A proline at the end of a surface loop is the landmark of this site on beta-hydroxyacyl-(acyl-carrier-protein) dehydratase, a FabA/FabZ protein from Cytophagales. Beside it lie strands rich in leucine, bordered by loops that carry several charged side chains. The binder is a nanobody (VHH). All structures and binding outcomes described here are computed predictions, not measurements.

Target sequence: MLKDKLYTLNTLEKTEEGAYKALVLLDSSSPIFNGHFPGQPVLPGVCLLEMVKEILGQIRKKPCRLMSAAHMKFLKVVDPRAEPALLFEISLVESEAELKIVASSYLGDGSVNFKLKANFAC

Starting nanobody: EVQLVESGGGLVQAGDSLRLSCTASGRALGRLAMAWFRQAPGKEREFVSVIRLSDGRTDYADSVRGRFSISADSAKNTVYLQMNSLKPEDTAVYYCAVQALEYDEDRGRIVLRNHWGQGTQVTVSS

Modelled complex:
Amino acid sequence: MLKDKLYTLNTLEKTEEGAYKALVLLDSSSPIFNGHFPGQPVLPGVCLLEMVKEILGQIRKKPCRLMSAAHMKFLKVVDPRAEPALLFEISLVESEAELKIVASSYLGDGSVNFKLKANFAC
Amino acid sequence: EVQLVESGGGLVQAGDSLRLSCTASGRALGRLAMAWFRQAPGKEREFVSVIRLSDGRTDYADSVRGRFSISADSAKNTVYLQMNSLKPEDTAVYYCAVQALEYDEDRGRIVLRNHWGQGTQVTVSS
């Protein structure tokens, strides 16, 4: 569980059916950054995936599990001191027992740092 | 149109203190964090300190930890950098930055934006 240890979920907003925005505030002092890397903190890509999973859990009001990932792209290295906030946009479609999701996260310089297309079970 | 104005730079001697200020103006849905960066001659811009405006959490580069202190006055939309025990290696142009949540009329949606000031010179002589 990374929520309230690596990041704070500042807002979570449904923008239309199956579409959500989440504003995430990174904690650059988190011990996770000591291992990634001394003097130059970098948000690990695995943490971005975990954030999406935890946000989906808030949306569904229960824990989610990654079932498969069609695409997972780490497009830009994130220094949490230079980019203390991330804006996630998440689209989801419920199909039988799974959620098909498309997610992107955005930095304040206008770039996309992470893209995900995946199925979760919640 | 968020604008940042830095002030408080100058020429001081090693061991002296100096206080920088940065005032934000213009409209935003919310200012999320304010930070200081610096750029010494011939070097890349480097992180100095950040304050998260929602809860006041701070962080510092290792080279300044224990000597510099960041604080904010939300009523004045101003962030300060108190710089104590200054060294010649602290000589740089200091830039204020803000990360804000804004409405982008061209895109018709809310976006995250970084804004930078023009900088203020700090020179520390030995």

Residues are numbered sequentially along each chain, with no antibody numbering scheme. The landmark is target P84, which the binder meets with A33 and Q99, while the binder's framework residues F37 and F47 rest on target A82 and R81. Each candidate is built from and compared with the baseline, the best design up to that point.

## Candidate 1: R109E and N114E

Both substitutions put an acid in the binder's CDR3. R109 forms a salt bridge with target E89. N114 hydrogen-bonds to target E83 and lies against target G108, with which it also shares a backbone hydrogen bond.

The predicted interaction between the target and this variant suffers badly, and the baseline stays. No reliable binding arrangement emerges. Each new glutamate would face a target glutamate, so repulsion is plausible, though the two effects cannot be separated.

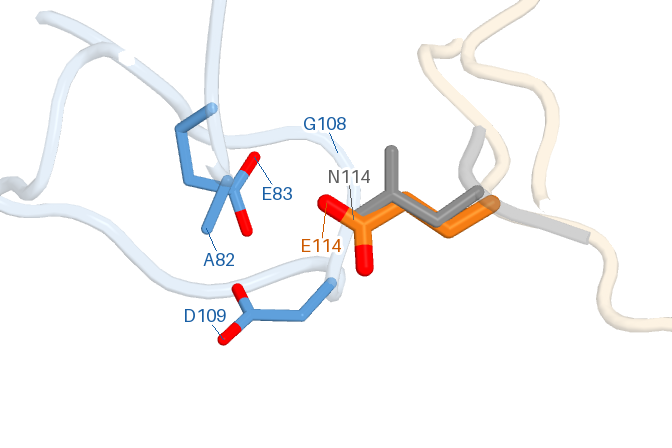
N114E, laid onto the earlier design's pose near target E83, G108 and D109, with the old side chain gray, the new one orange and target residues blue. In every panel, a dashed line is a polar contact in that particular model; the discussion ignores those that don't recur across predictions.

## Candidate 2: L101V and R113N

These substitutions shorten two CDR3 side chains at the margin of the interface. L101 only grazes target L23, and R113 has similarly light contact with target G108.

I'd call the pair a heavy loser for predicted binding, and neither is kept. The model cannot place the variant with confidence. Such faint contacts do not explain the loss, although either residue might help shape CDR3.

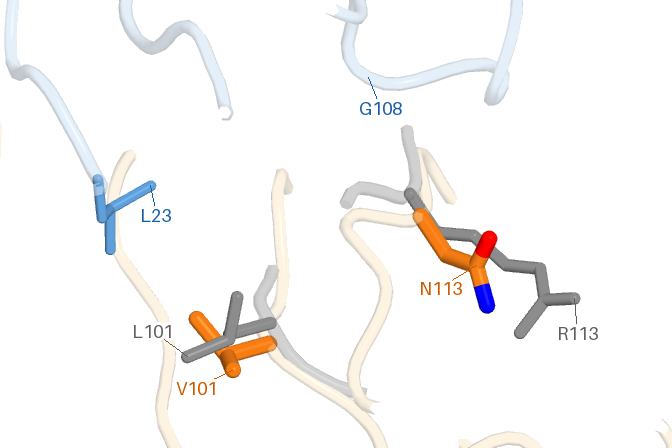
L101V and R113N with target L23 and G108.

## Candidate 3: L32W

In the binder's CDR1, L32 nestles against target L23 and L25, two strand leucines. Tryptophan keeps the position hydrophobic but adds a broad, rigid ring system.

For the L32W variant, the computed affinity declines sharply, so leucine remains. Without a trustworthy pose there are no new contacts to read. The space over the two leucines is probably too tight for an indole.

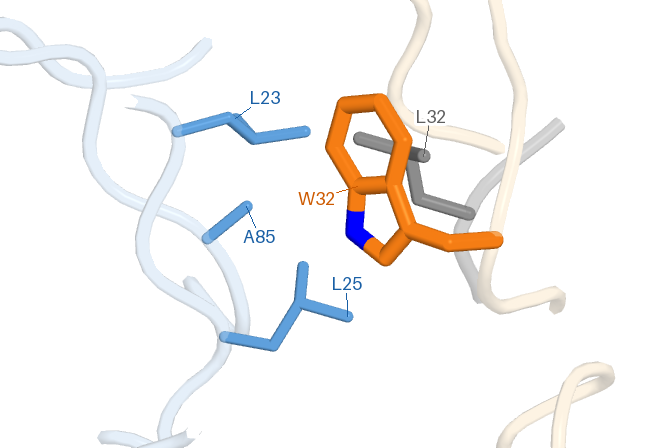
L32W with target L23, L25 and A85.

## Candidate 4: L112I

The binder's L112, in CDR3, rests on target A85, L86 and G108. Isoleucine has the same size but branches one carbon closer to the backbone.

Following L112I, this binder is predicted to bind the target far more weakly, and the substitution is dropped. Its position on the target becomes uncertain. Shape seems to matter here as well as hydrophobicity, and the earlier branch may crowd the backbone or prevent the side chain from settling against the strand.

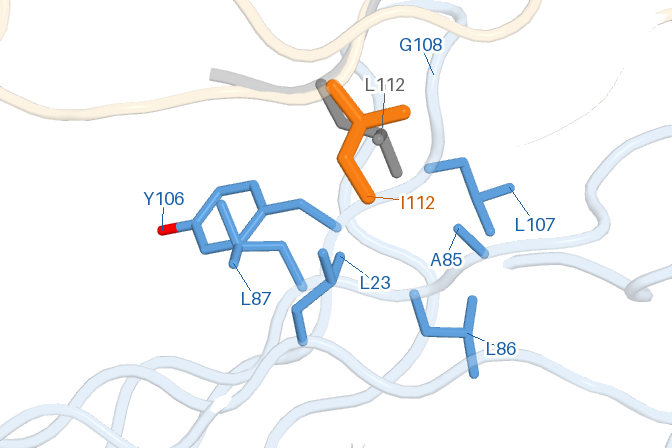
L112I, laid onto the earlier design's pose, among target L23, A85, L86, L87, L107 and G108.

## Candidate 5: Q99F

Q99, near the start of CDR3, hydrogen-bonds to target E83 and to the backbone of target A85, and also contacts P84 and A85. A phenylalanine side chain can form neither bond.

The expected effect of Q99F on affinity is beneficial, and this candidate becomes the baseline. F99 sits against target A82 and P84, while binder L112 loses touch with target G108. Aromatic rings pair well with proline, and covering this nonpolar spot likely repays the loss of two hydrogen bonds that water could also supply.

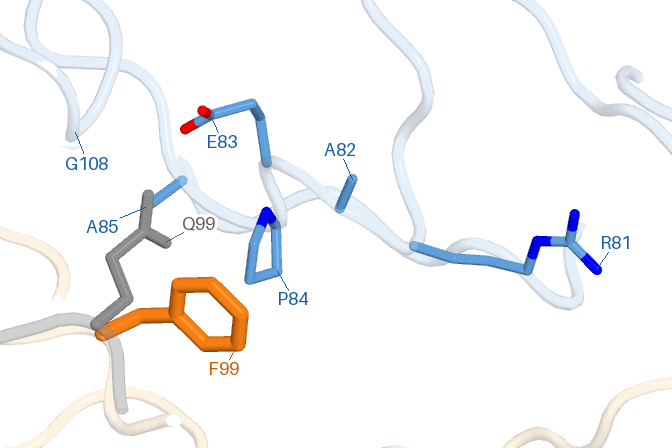
Q99F beside target A82, E83, P84 and A85.

## Candidate 6: D59Q

In CDR2, binder D59 accepts a hydrogen bond from S28 in a target loop. Glutamine remains polar but is longer and uncharged.

The modelled interaction with the target suffers greatly in the D59Q variant, so aspartate stays. No convincing complex is found. The bond to S28 may need a short carboxylate, whose charge could also complement the nearby target R81.

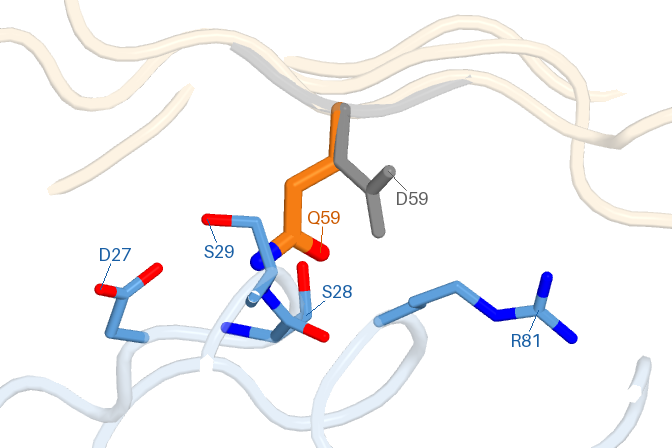
D59Q, laid onto the earlier design's pose, near target D27, S28 and R81.

## Candidate 7: L32I

Binder L32, which spans target L23 and L25, is exchanged for its isomer.

I'd call L32I a loser for predicted binding, and it is set aside. I32 reaches L23 but no longer L25. Binder L112 regains target G108, but R57 stops leaning on target D27, F99 leaves target A82, and N114 loses its bond to target E83. Taken with the tryptophan result, this suggests that leucine has the shape to cover both target leucines without crowding them.

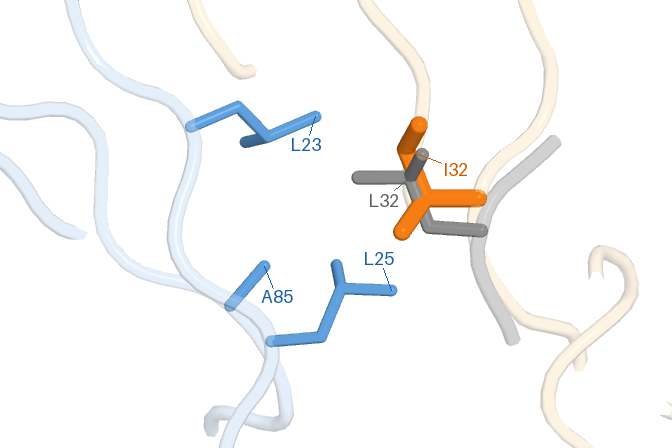
L32I with target L23, L25 and A85.

## Candidate 8: T58F

Binder T58 lies in CDR2 between R57 and D59 and has no lasting contact with the target. The substitution replaces a small polar side chain with an aromatic one.

For the T58F variant, the predicted affinity declines, leaving the baseline unchanged. F58 finds no steady partner either, while the close contact of R57 with target D27 and the bond from N114 to target E83 disappear. The effect appears indirect. Threonine may help position its neighbors, but the contacts do not establish that.

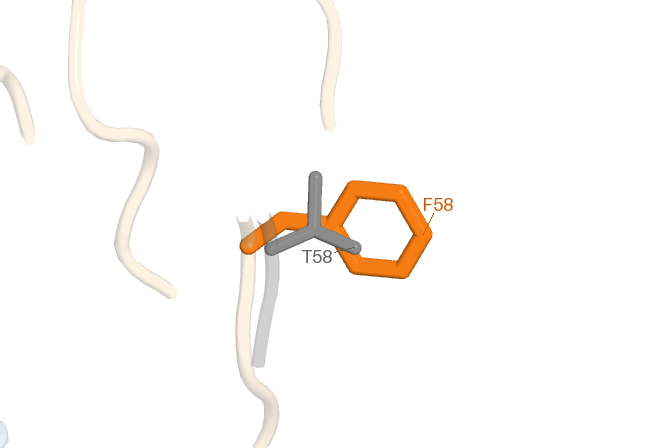
T58F, with no target residue close enough to be drawn.

## Candidate 9: L112Y

In the current baseline, binder L112 lies against target A85, L86, L87 and L107. Tyrosine offers this hydrophobic patch a longer, flatter side chain.

With L112Y, the binder is expected to hold the target more weakly, and leucine is retained. Y112 keeps A85, L87 and L107 and adds L23 and G108, but gives up L86. The same R57, F99 and N114 contacts lost with L32I are lost again. The ring may fit only by shifting the binder, which, like the isoleucine result, points to a patch best matched by leucine.

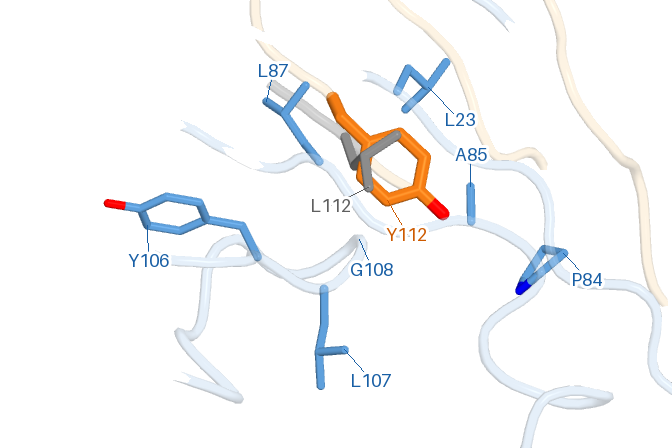
L112Y among target L23, A85, L87, L107 and G108.

## Candidate 10: N114Y

Binder N114 still hydrogen-bonds to target E83 and meets target G108 through both close contact and a backbone hydrogen bond. Tyrosine is much bulkier.

The computed effect of N114Y on affinity is strongly detrimental, and it is not carried forward. The model settles on no dependable pose. A large ring probably cannot fit where the two backbones approach so closely.

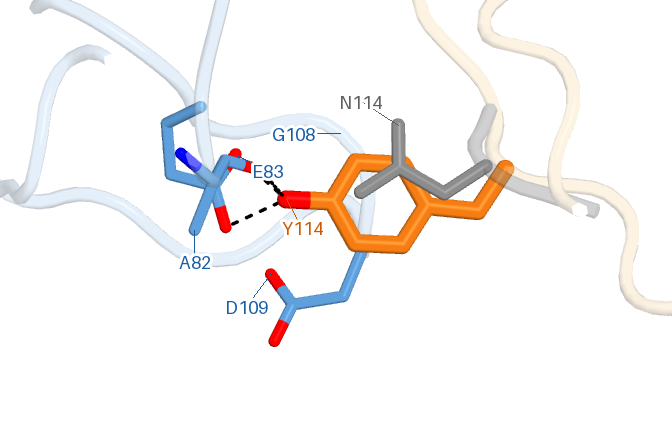
N114Y near target A82, E83, G108 and D109.

## Candidate 11: D59S

Binder D59, the partner of target S28, changes to a shorter, neutral residue that can still hydrogen-bond.

The predicted interaction suffers severely with D59S, and the baseline stands. The variant cannot be placed reliably. Since a longer and a shorter neutral side chain both fare poorly, polarity alone seems insufficient. Aspartate's charge, its reach or both are probably needed.

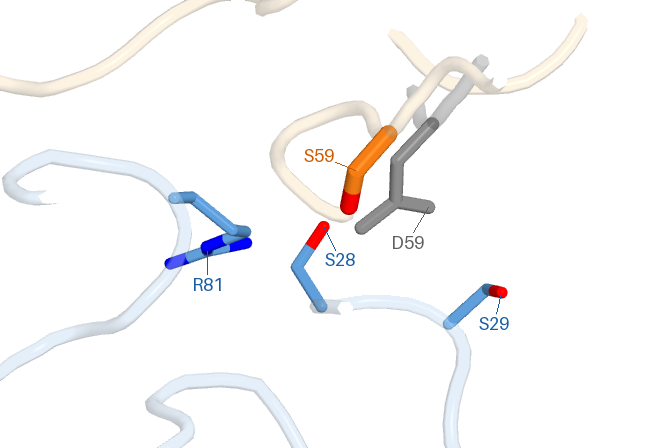
D59S near target S28, S29 and R81.

## Candidate 12: G30S and R109T

Binder G30, in CDR1, makes no persistent contact with the target. Binder R109 forms the salt bridge to target E89, which threonine cannot maintain.

I'd call this pair a winner for predicted binding, and both substitutions enter the baseline. S30 stays out of steady contact, while T109 lies against target K21 and hydrogen-bonds to it. Binder I110 now leans on K21 too, and binder R107 takes over the bridge to E89, although it comes near K21's like charge.

A small neutral residue may suit the neighborhood of this lysine, but S30 could contribute by shaping CDR1, so neither gets sole credit. The result also suggests that losing R109's bridge need not be what hurts candidate 1.

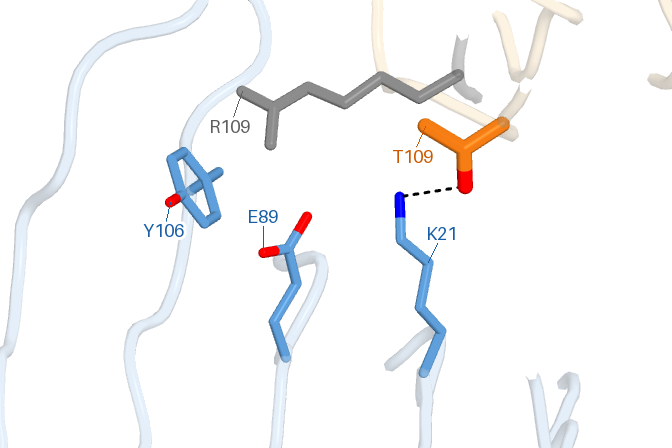
R109T with target K21, E89 and Y106.

## Candidate 13: S54Y and R113D

Binder S54, in CDR2, just brushes target L25, and binder R113 does the same to target G108. One substitution adds bulk and the other reverses a charge.

For this variant, the modelled affinity declines steeply, and both are discarded. No credible pose results. Tyrosine might crowd the strand, or aspartate might be repelled by target D109, but a paired change cannot tell us which, if either, applies.

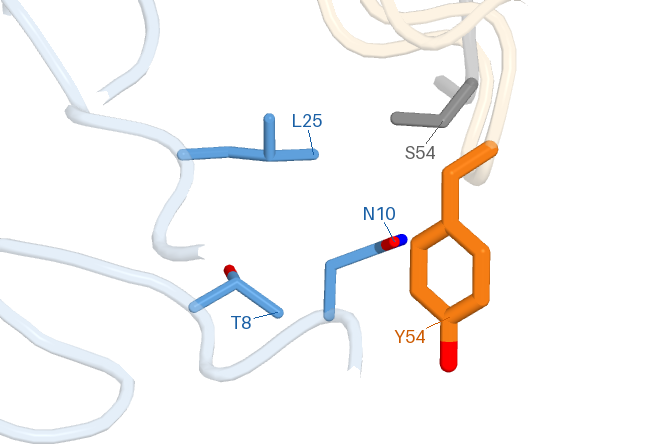
S54Y near target T8, N10 and L25.

## Candidate 14: N114V

In this baseline, binder N114 keeps its contact and backbone hydrogen bond with target G108 but no longer bonds to target E83. Valine is similar in size, nonpolar and branched near the backbone.

Following N114V, this binder is predicted to bind the target much more strongly, giving a new baseline. V114 preserves both interactions with G108 and also rests against target D109. Elsewhere, binder F47 gains target A82 as F99 releases it, and binder V50 meets target R81 and P84.

With the amide's bond already gone, valine has little to sacrifice, and its preference for an extended backbone may steady the pairing with G108. A compact, uncharged residue also fits the poor showing of tyrosine and of the pair containing glutamate.

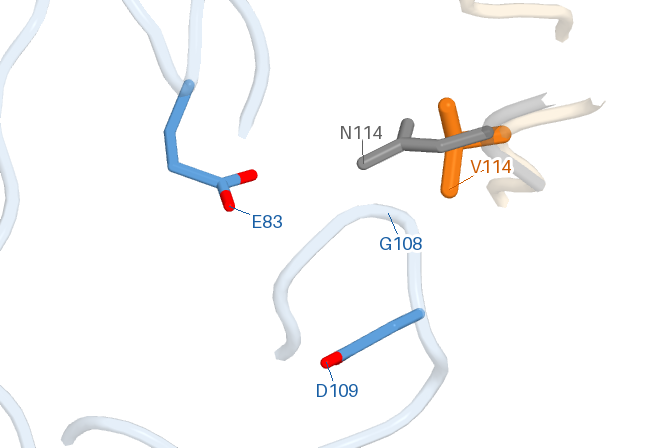
N114V with target E83, G108 and D109.

## Candidate 15: R113P

Binder R113 sits between L112 and V114 and only skims target G108. Proline removes its charge and its backbone NH, and restricts the chain's geometry.

The effect on predicted affinity is strongly detrimental, so arginine stays. The model again offers no pose it can trust. Proline may distort the segment that presents both neighbors to the target. All three candidates lacking R113 fare badly, which hints at a structural role, though only this one isolates the position.

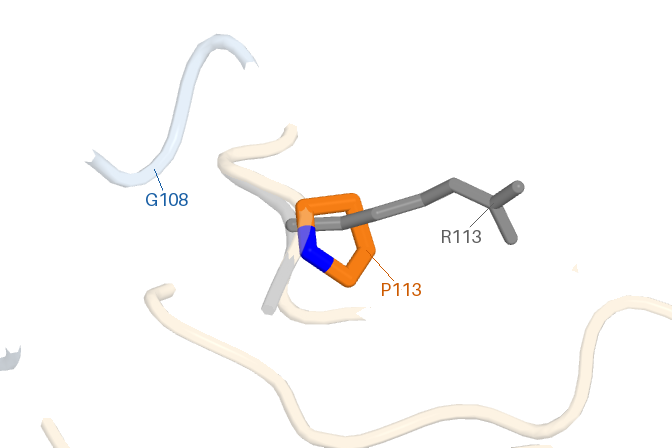
R113P, laid onto the earlier design's pose, beside target G108.

## What the predictions favor

The best design is candidate 14, which carries G30S, Q99F, R109T and N114V. Its modelled interface is confident, and its predicted binding is far better than that of the starting nanobody.

Final sequence: EVQLVESGGGLVQAGDSLRLSCTASGRALSRLAMAWFRQAPGKEREFVSVIRLSDGRTDYADSVRGRFSISADSAKNTVYLQMNSLKPEDTAVYYCAVFALEYDEDRGTIVLRVHWGQGTQVTVSS

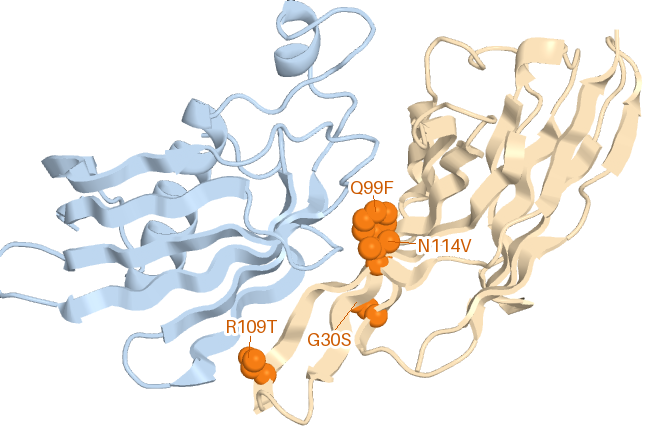
The whole final complex, with the target pale blue, the binder pale orange and the side chains that differ from the start as orange spheres.

The predictions favor closely fitted nonpolar side chains at the center of the site. Binder position 32 prefers leucine across target L23 and L25, and position 112 prefers leucine against target L23, A85 to L87, L107 and G108. Phenylalanine at 99 suits target P84, and valine at 114 suits the backbone pairing with target G108. Binder A33, F37, F47 and V50 also cover the target loop from R81 to P84, though none has been varied.

At the polar edge, the predictions favor aspartate at binder position 59, facing target S28 and R81, next to the untested salt bridge from binder R57 to target D27. Threonine at 109 fits beside target K21, with support only in combination with G30S.

They disfavor isoleucine or the large aromatics tried at binder positions 32 and 112, neutral replacements at 59, a bulky ring at 58 or 114, and probably acids facing the target's glutamates. Binder R113 is best left in place, and above all not changed to proline, however little of the target it touches.